Client: My target is a helix-turn-helix domain protein from Pirellulimonas nuda, and the site is a largely helical stretch near the end of this sequence.

Target: MTVQPFTAMATALEELIAELRGVAERSRASLLDADDFAIELRCSTREIRRMDQAGLVPRPLRLGSKVRWRRDEVENWLRAGAPARPEWETLTAQKYGRPGGRP

Starting nanobody: QVQLVESGGGLVQAGGSLRLSCAASGFTSSIYSMGWYRQAPGKEREFVAAIAWSIGRQYYADSVKGRFTISRDNAKNTVYLQMNSLKPEDTAVYYCAVFGEDYYDSSALEYYWGQGTQVTVSS

Backbone model:
Amino acid sequence: MTVQPFTAMATALEELIAELRGVAERSRASLLDADDFAIELRCSTREIRRMDQAGLVPRPLRLGSKVRWRRDEVENWLRAGAPARPEWETLTAQKYGRPGGRP
Amino acid sequence: QVQLVESGGGLVQAGGSLRLSCAASGFTSSIYSMGWYRQAPGKEREFVAAIAWSIGRQYYADSVKGRFTISRDNAKNTVYLQMNSLKPEDTAVYYCAVFGEDYYDSSALEYYWGQGTQVTVSS
């Protein structure tokens, strides 16, 4: 009888634990990219892009060529029932909107 | 402690008007917006109108645009809904809502709901 199966199982468990910690770290990021957002909604990244173009998700931050969403905004948006962008922007103007508009 | 007091509901004939009021009191949290939602029997609660509390920006559901007007009096923590050209399909319980910071966690946003006022539009 060998103990290789038990040793392989312990190594596999350690790898699984490390993978789960990596997932937990990504889920705590303060900014989400489209892949992160897709995980939150359990949909494809293509669907996130489609919804963004259709105004069905919160307006992203544009950091140069990068598109990001605030994690806290996504969480509050989901808690509010995932309203479309114009409703959401009215509800949250004080928190996520631009102050007062333009000079 | 948090209280939303709605008034102005009732029975009206199609084509008529009603004005709803909602006064908010007991808030220790920041109010971001106030608005109105409605729920007809057997249907989900749906958005009607909202007003951003500090800047006064208004937003309406498509089904009420041009017929309903939301307004506010910040000094009284009161929101109003003027409902004109009422239709039988506007029949519902109308709920006042405050959207703002959660009492225990200011990073979370929550709805606070009134008890609702019945609006019935007869044909």

Consultant: All structures and outcomes here are computed predictions, with nothing measured in a lab. Numbering runs sequentially along each chain. Initially, the binder's CDR1 meets target Leu91, Gln94 and Lys95, while CDR2 and the framework cover Pro86, Glu87, Thr90 and Ala93. CDR3 reaches target Asn76, Arg79 and a patch around Trp88.

Client: Do the mutations I51A, R57K and L109H make the binder stick better?

Consultant: No, predicted binding worsens. Binder Leu109 originally rests against target Asn76 and Lys95, while Ile51 and Arg57 only graze the surface. The variant has no reliable pose, so losing that leucine is only a plausible cause.

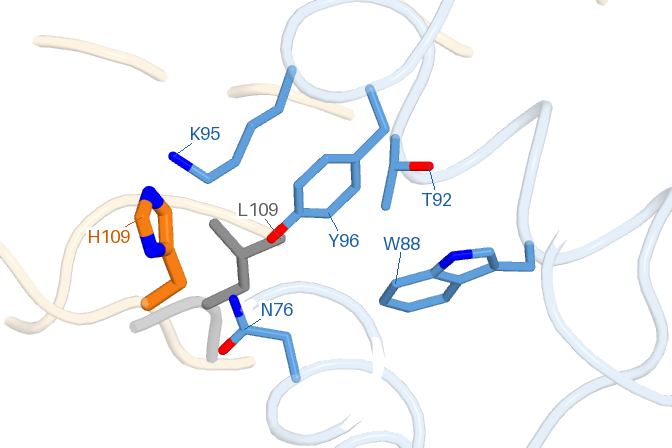
L109H overlaid on the earlier pose near target Asn76 and Lys95, with the old side chain gray, the new orange and the target blue. Dashes in these pictures mark polar contacts in a single prediction; the text counts only contacts that most of the models share.

Client: With S33R, R57K and L109W, would you call the binder stronger or weaker?

Consultant: Weaker in the prediction, with no trustworthy pose. Binder Ser33 lies against target Leu91, so larger side chains there and at binder position 109 may crowd the interface.

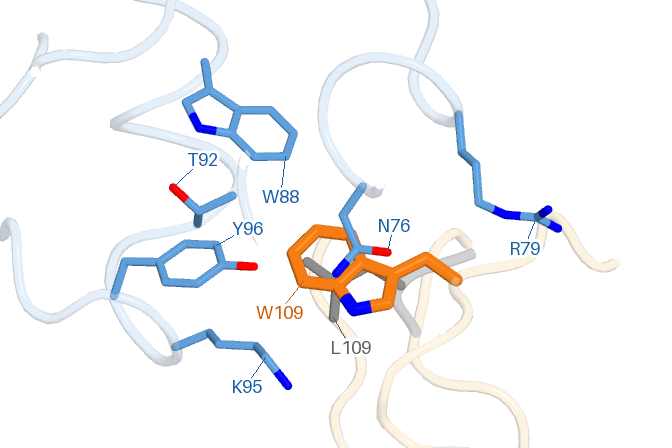
L109W near target Asn76, Trp88 and Lys95.

Client: Does F99V tend to improve or spoil binding?

Consultant: It is predicted to spoil it. Phe99 in CDR3 spans target Ala80, Trp88, Leu91 and Thr92. Valine is probably too short for this mostly hydrophobic patch, though its placement is uncertain.

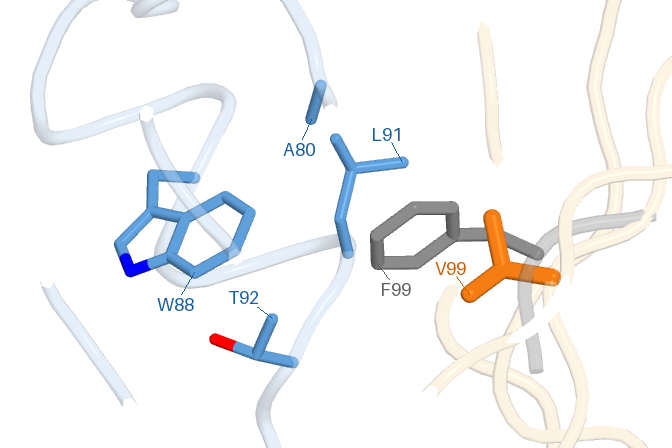
F99V overlaid on the earlier pose near target Ala80, Trp88, Leu91 and Thr92.

Client: Would Y32Q bind any differently from the best design so far, still the starting one?

Consultant: Yes, more strongly in the model, so it is kept. In CDR1, glutamine retains tyrosine's packing against target Gln94 and Lys95, and adds a hydrogen bond to the Lys95 backbone. Binder Glu101 gains a salt bridge to that lysine, and Ser106 a backbone hydrogen bond. A slimmer, flexible amide seems to suit this polar spot.

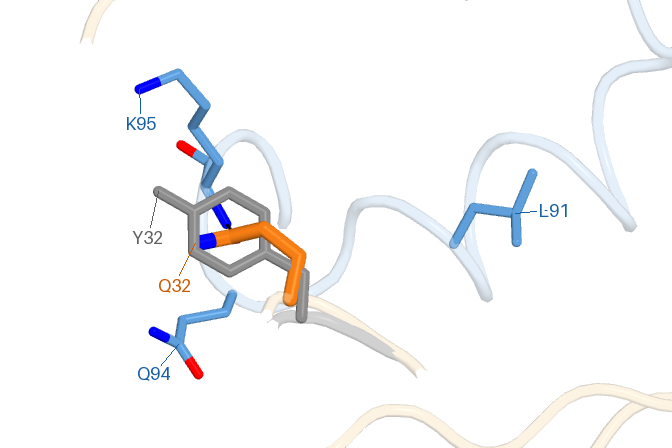
Y32Q near target Leu91, Gln94 and Lys95.

Client: Does adding W53T, Q58Y and A108V make it stick better?

Consultant: Yes, predicted binding improves, and all three carry forward. Binder Thr53 brushes target Gln94, whereas tryptophan had no stable contact. Binder position 58 still skims target Thr90, and 108 skims Asn76 and Arg79. The benefit may be indirect: binder Ser30 now hydrogen-bonds to target Gln94, and binder Arg57 settles against Thr90.

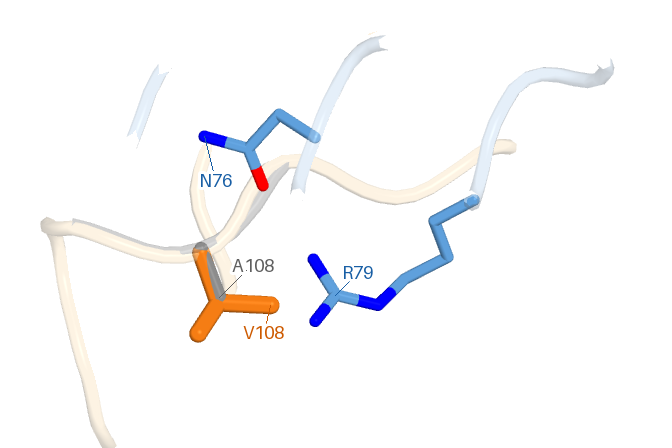
A108V near target Asn76 and Arg79.

Client: Would S30T, Q32L, I51T and E101A give a stronger or weaker binder?

Consultant: Much weaker, as modelled, with no dependable pose. Alanine cannot form binder Glu101's salt bridge to target Lys95, and leucine lacks binder Gln32's hydrogen-bonding amide. Those losses are likely contributors, but this round isolates neither.

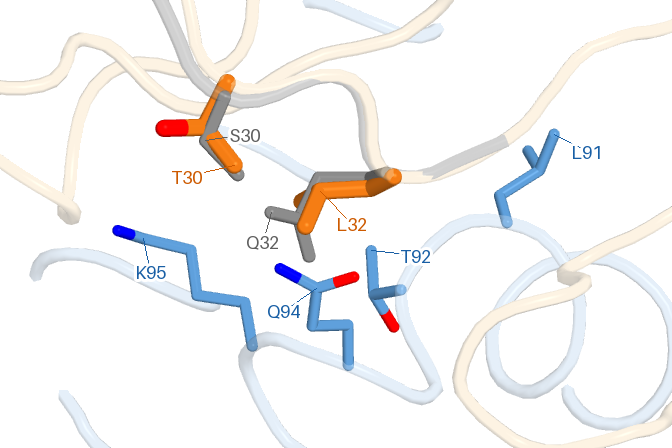
Q32L and S30T overlaid on the earlier pose near target Gln94 and Lys95.

Client: Do S54F, Y58F, Y59N and L109I improve or spoil binding?

Consultant: They are expected to spoil it badly. Beforehand, binder Ser54 hydrogen-bonds to target Gln94, and binder Tyr59 covers Pro86, Glu87 and Thr90. Removing the serine's hydroxyl and that aromatic ring could hurt, but the new contacts are unresolved.

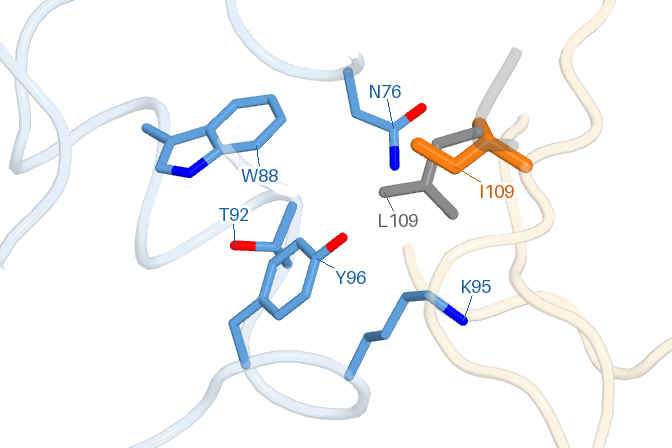
L109I overlaid on the earlier pose near target Asn76 and Lys95.

Client: Would F99L bind any differently?

Consultant: Yes, more weakly by prediction. Binder Leu99 holds on to target Leu91 but gives up Ala80, Trp88 and Thr92. As with valine, a smaller side chain apparently covers this patch less well.

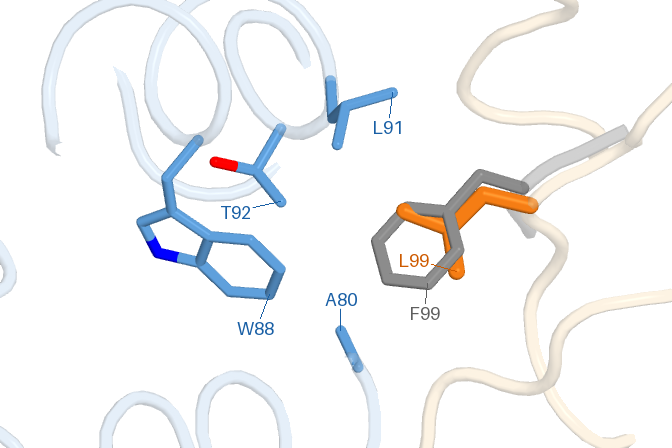
F99L near target Ala80, Trp88, Leu91 and Thr92.

Client: Does I51S make it stick better?

Consultant: No, predicted binding stays roughly level, and Ile51 remains. This CDR2 residue only grazes target Thr90, and serine makes no lasting contact. Binder Gln32 also stops packing against target Gln94, apparently at little cost.

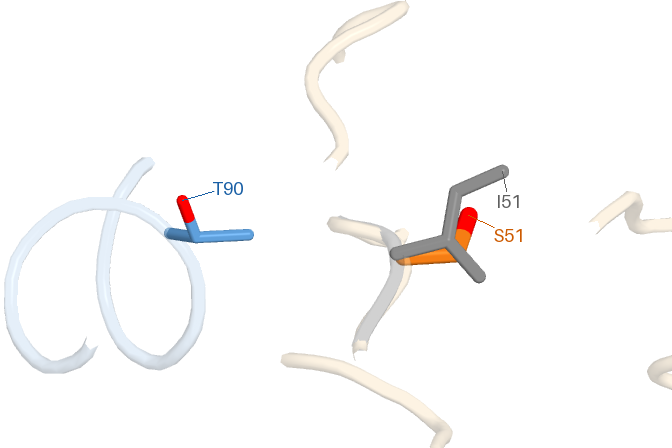
I51S near target Thr90.

Client: With Q32H, R57D and V108I, is it stronger or weaker?

Consultant: Far weaker in the model, with no credible pose. Histidine may not reproduce binder Gln32's bond to the target Lys95 backbone. Replacing binder Arg57, which leans on target Thr90, also puts a negative charge near target Glu89, possibly causing repulsion.

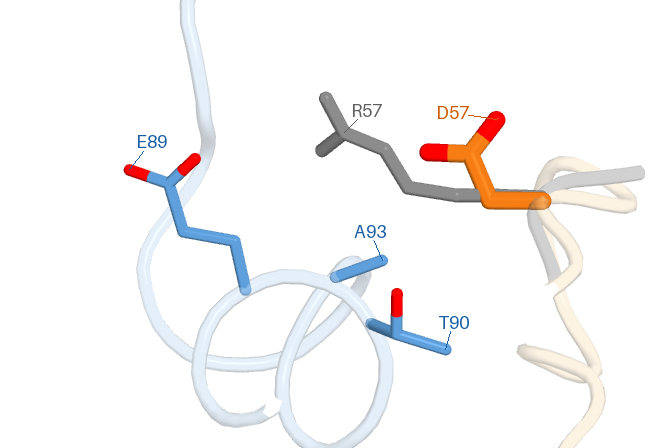
R57D near target Glu89, Thr90 and Ala93.

Client: Do Y59D, F99L, S107D and Y111I tend to improve or spoil binding?

Consultant: They spoil predicted binding severely. The binder loses aromatic rings that cover target Pro86, Trp88 and Ala80, and its new Asp59 could repel target Glu87. Without a reliable pose, that explanation is tentative.

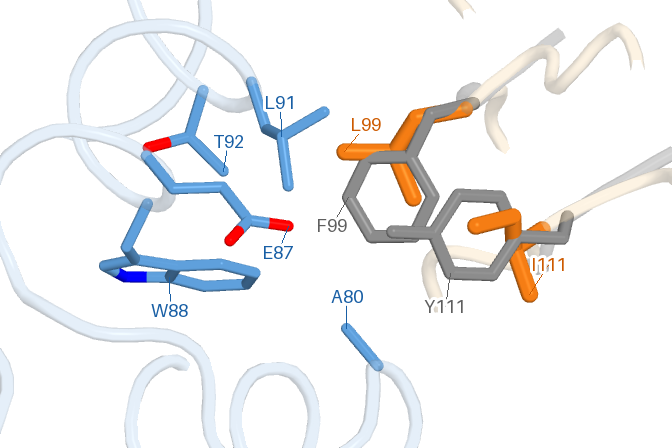
F99L and Y111I near target Ala80, Trp88 and Leu91.

Client: Would Y111R bind differently from the best design so far?

Consultant: No, essentially the same by prediction, so it is not adopted in this round. Arginine in CDR3 lies against target Ala80 as tyrosine does, and adds a hydrogen bond to its backbone without evident benefit.

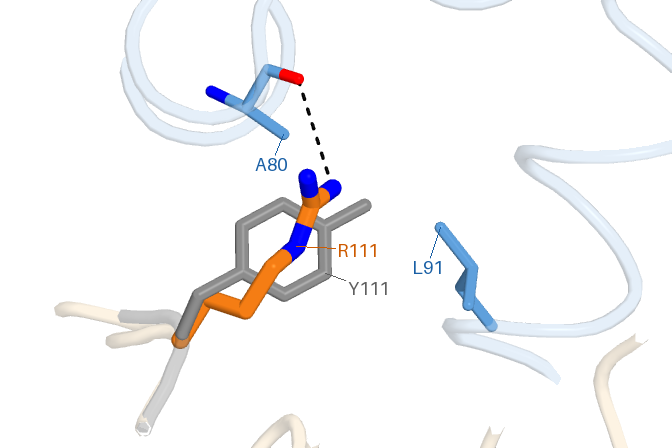
Y111R near target Ala80 and Leu91, with the old binder overlaid on the new pose.

Client: Do S54R, F99L, Y104S and Y111R together make it stick better?

Consultant: Yes, computed binding improves, and all four are kept. Binder Arg54 makes a backbone hydrogen bond with target Gln94, replacing serine's bond and packing. Binder Leu99 touches target Leu91, binder Arg111 bonds to the Ala80 backbone, and position 104 still has no steady contact.

Around target Gln94, binder Gln32 trades packing for a backbone bond, Ala52 gains packing and Ser30 loses its bond. Binder Tyr37 gains packing against target Glu87, while binder Arg57 loses it at Thr90. Since F99L alone hurts and Y111R alone is neutral, the gain presumably comes from the other mutations or the combination.

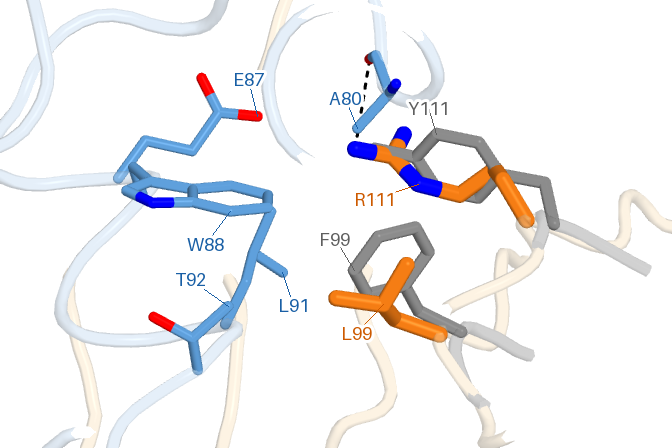
F99L and Y111R near target Ala80, Trp88 and Leu91.

Client: Would I55L, R57H, Y58E and R111V make that design stronger or weaker?

Consultant: Much weaker in the prediction, with no settled pose. Each replaces a contact residue: binder Ile55 meets target Ala93 and Gln94, Arg57 now pairs with target Glu89, Tyr58 reaches target Pro103, and Arg111 bonds to target Ala80. Their individual costs cannot be separated.

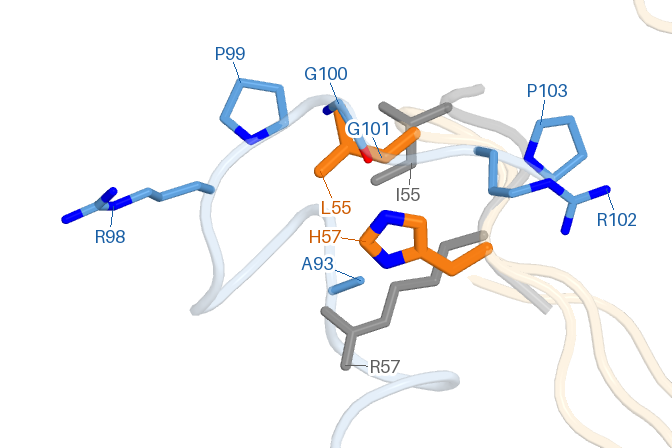
R57H and I55L overlaid on the earlier pose near target Ala93, Arg102 and Pro103.

Client: Does L109Q improve or spoil binding?

Consultant: It is predicted to spoil it greatly. Binder Leu109 nestles against target Asn76 and Lys95, with a backbone hydrogen bond to Asn76. Glutamine could in principle keep that bond, so lost hydrophobic packing is the likelier cause, although no clear pose emerges.

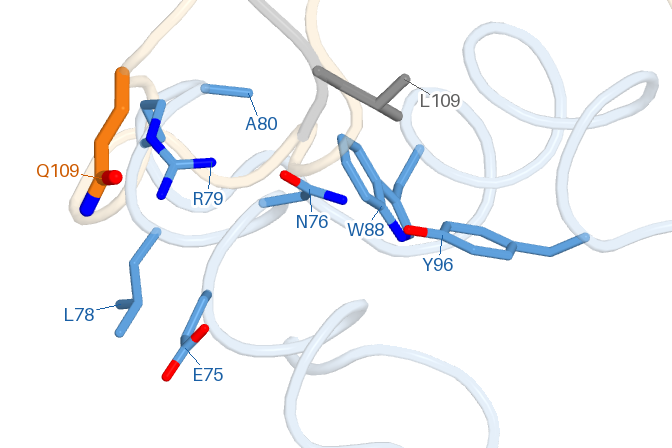
L109Q overlaid on the earlier pose near target Asn76, Trp88 and Tyr96.

Client: Would I31V, A50G, R54T and Y58L change binding?

Consultant: Yes, it is modelled as weaker. Binder Val31 and Gly50 remain marginal contacts, and Thr54 keeps the backbone bond to target Gln94. However, binder Leu58 loses tyrosine's hydrogen bond and packing at target Pro103, and binder Gln32 loses its backbone bond to Gln94. Either loss could matter.

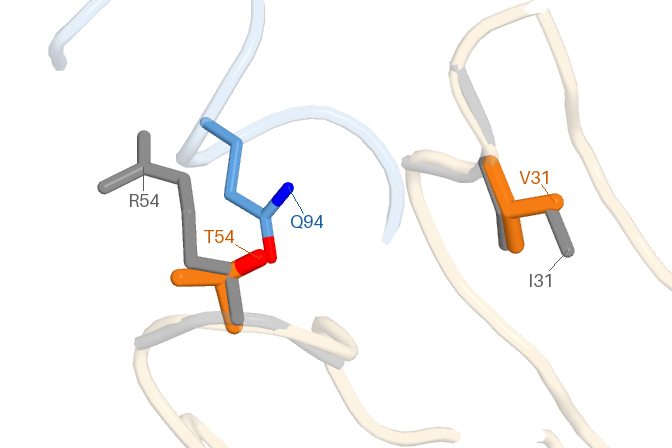
R54T and I31V near target Gln94.

Client: Does R57S make it stick better?

Consultant: No, expected binding is about unchanged, and binder Arg57 stays. Serine gives up the salt bridge to target Glu89 and merely brushes Thr90, suggesting that this charge pair is dispensable.

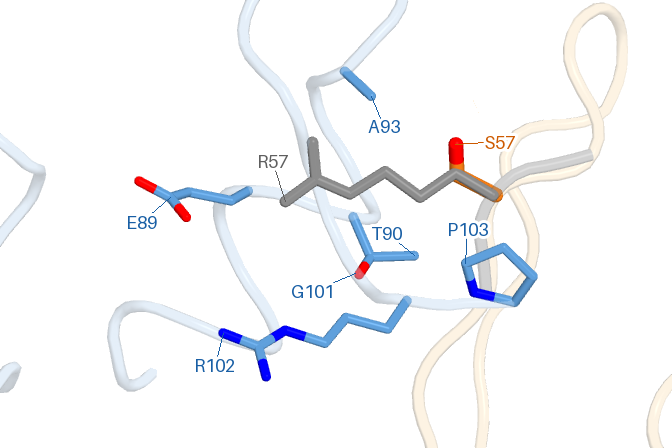
R57S near target Glu89 and Thr90.

Client: With Q32N, R54G, Y58T and R111F, stronger or weaker?

Consultant: Weaker, as predicted. Binder Asn32 still bonds to the target Lys95 backbone, but binder positions 32, 53 and 54 lose their backbone bonds to Gln94. Binder Thr58 no longer reaches target Pro103. Binder Phe111 swaps a hydrogen bond for packing against target Ala80 and Leu91, which seemingly cannot compensate.

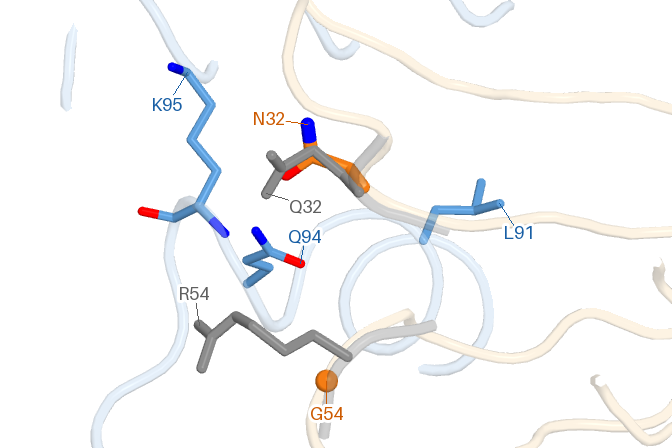
Q32N and R54G near target Gln94 and Lys95.

Client: Do Y59H, S107T and L109I tend to improve or spoil binding?

Consultant: They tend to spoil it in the model. Binder His59 still covers target Pro86, Glu87 and Thr90, and binder Thr107 and Ile109 keep their predecessors' contacts. Binder Thr53 even gains a hydrogen bond to target Gln94, so the contacts do not explain the decline.

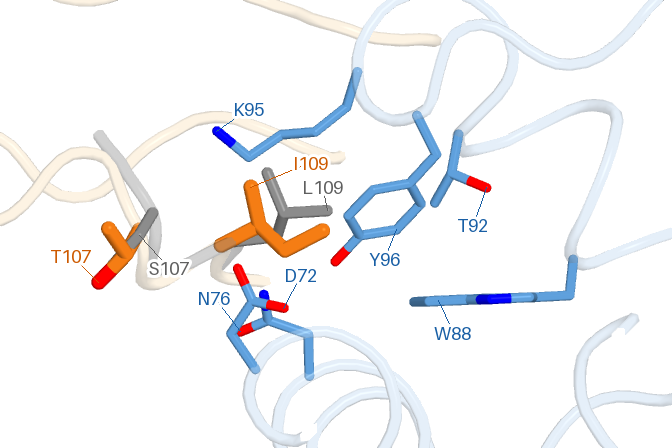
L109I and S107T near target Asn76 and Lys95.

Client: Which design is best overall?

Consultant: The one carrying Y32Q, W53T, S54R, Q58Y, F99L, Y104S, A108V and Y111R. It has a confidently modelled interface and is predicted to bind far better than the start.

Final design: QVQLVESGGGLVQAGGSLRLSCAASGFTSSIQSMGWYRQAPGKEREFVAAIATRIGRYYYADSVKGRFTISRDNAKNTVYLQMNSLKPEDTAVYYCAVLGEDYSDSSVLERYWGQGTQVTVSS

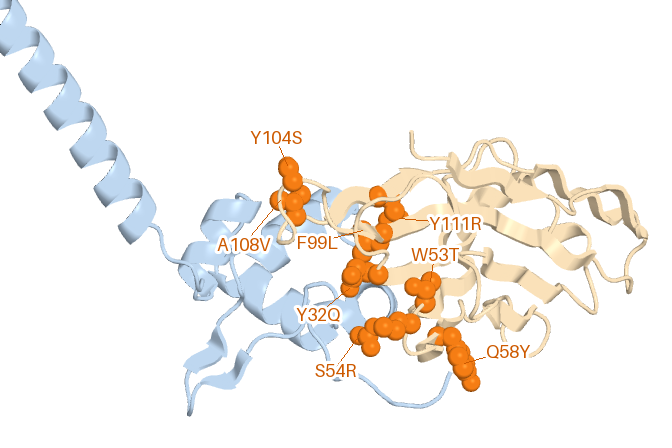
The final complex, with the target pale blue, the binder pale orange and side chains that differ from the start as orange spheres.

Client: What does this target want from a binder?

Consultant: The predictions favor a polar network around target Gln94 and Lys95, supplied by binder Gln32, acidic Glu101 and backbone bonds from CDR2. They also favor leucine at binder position 109, against target Asn76 and Lys95. At binder position 99, phenylalanine beats smaller hydrophobic residues as single mutations, and leucine succeeds only in one combination.

Less certainly, they favor tyrosines at binder positions 58 and 59, facing target Pro103 and the Pro86 patch respectively. Binder position 111 accepts tyrosine or arginine, and 51 and 57 each tolerate serine. The clearest thing to avoid is polar glutamine at 109. Combined mutations also argue against stripping the partners of target Lys95, or placing acidic side chains near target Glu87 and Glu89.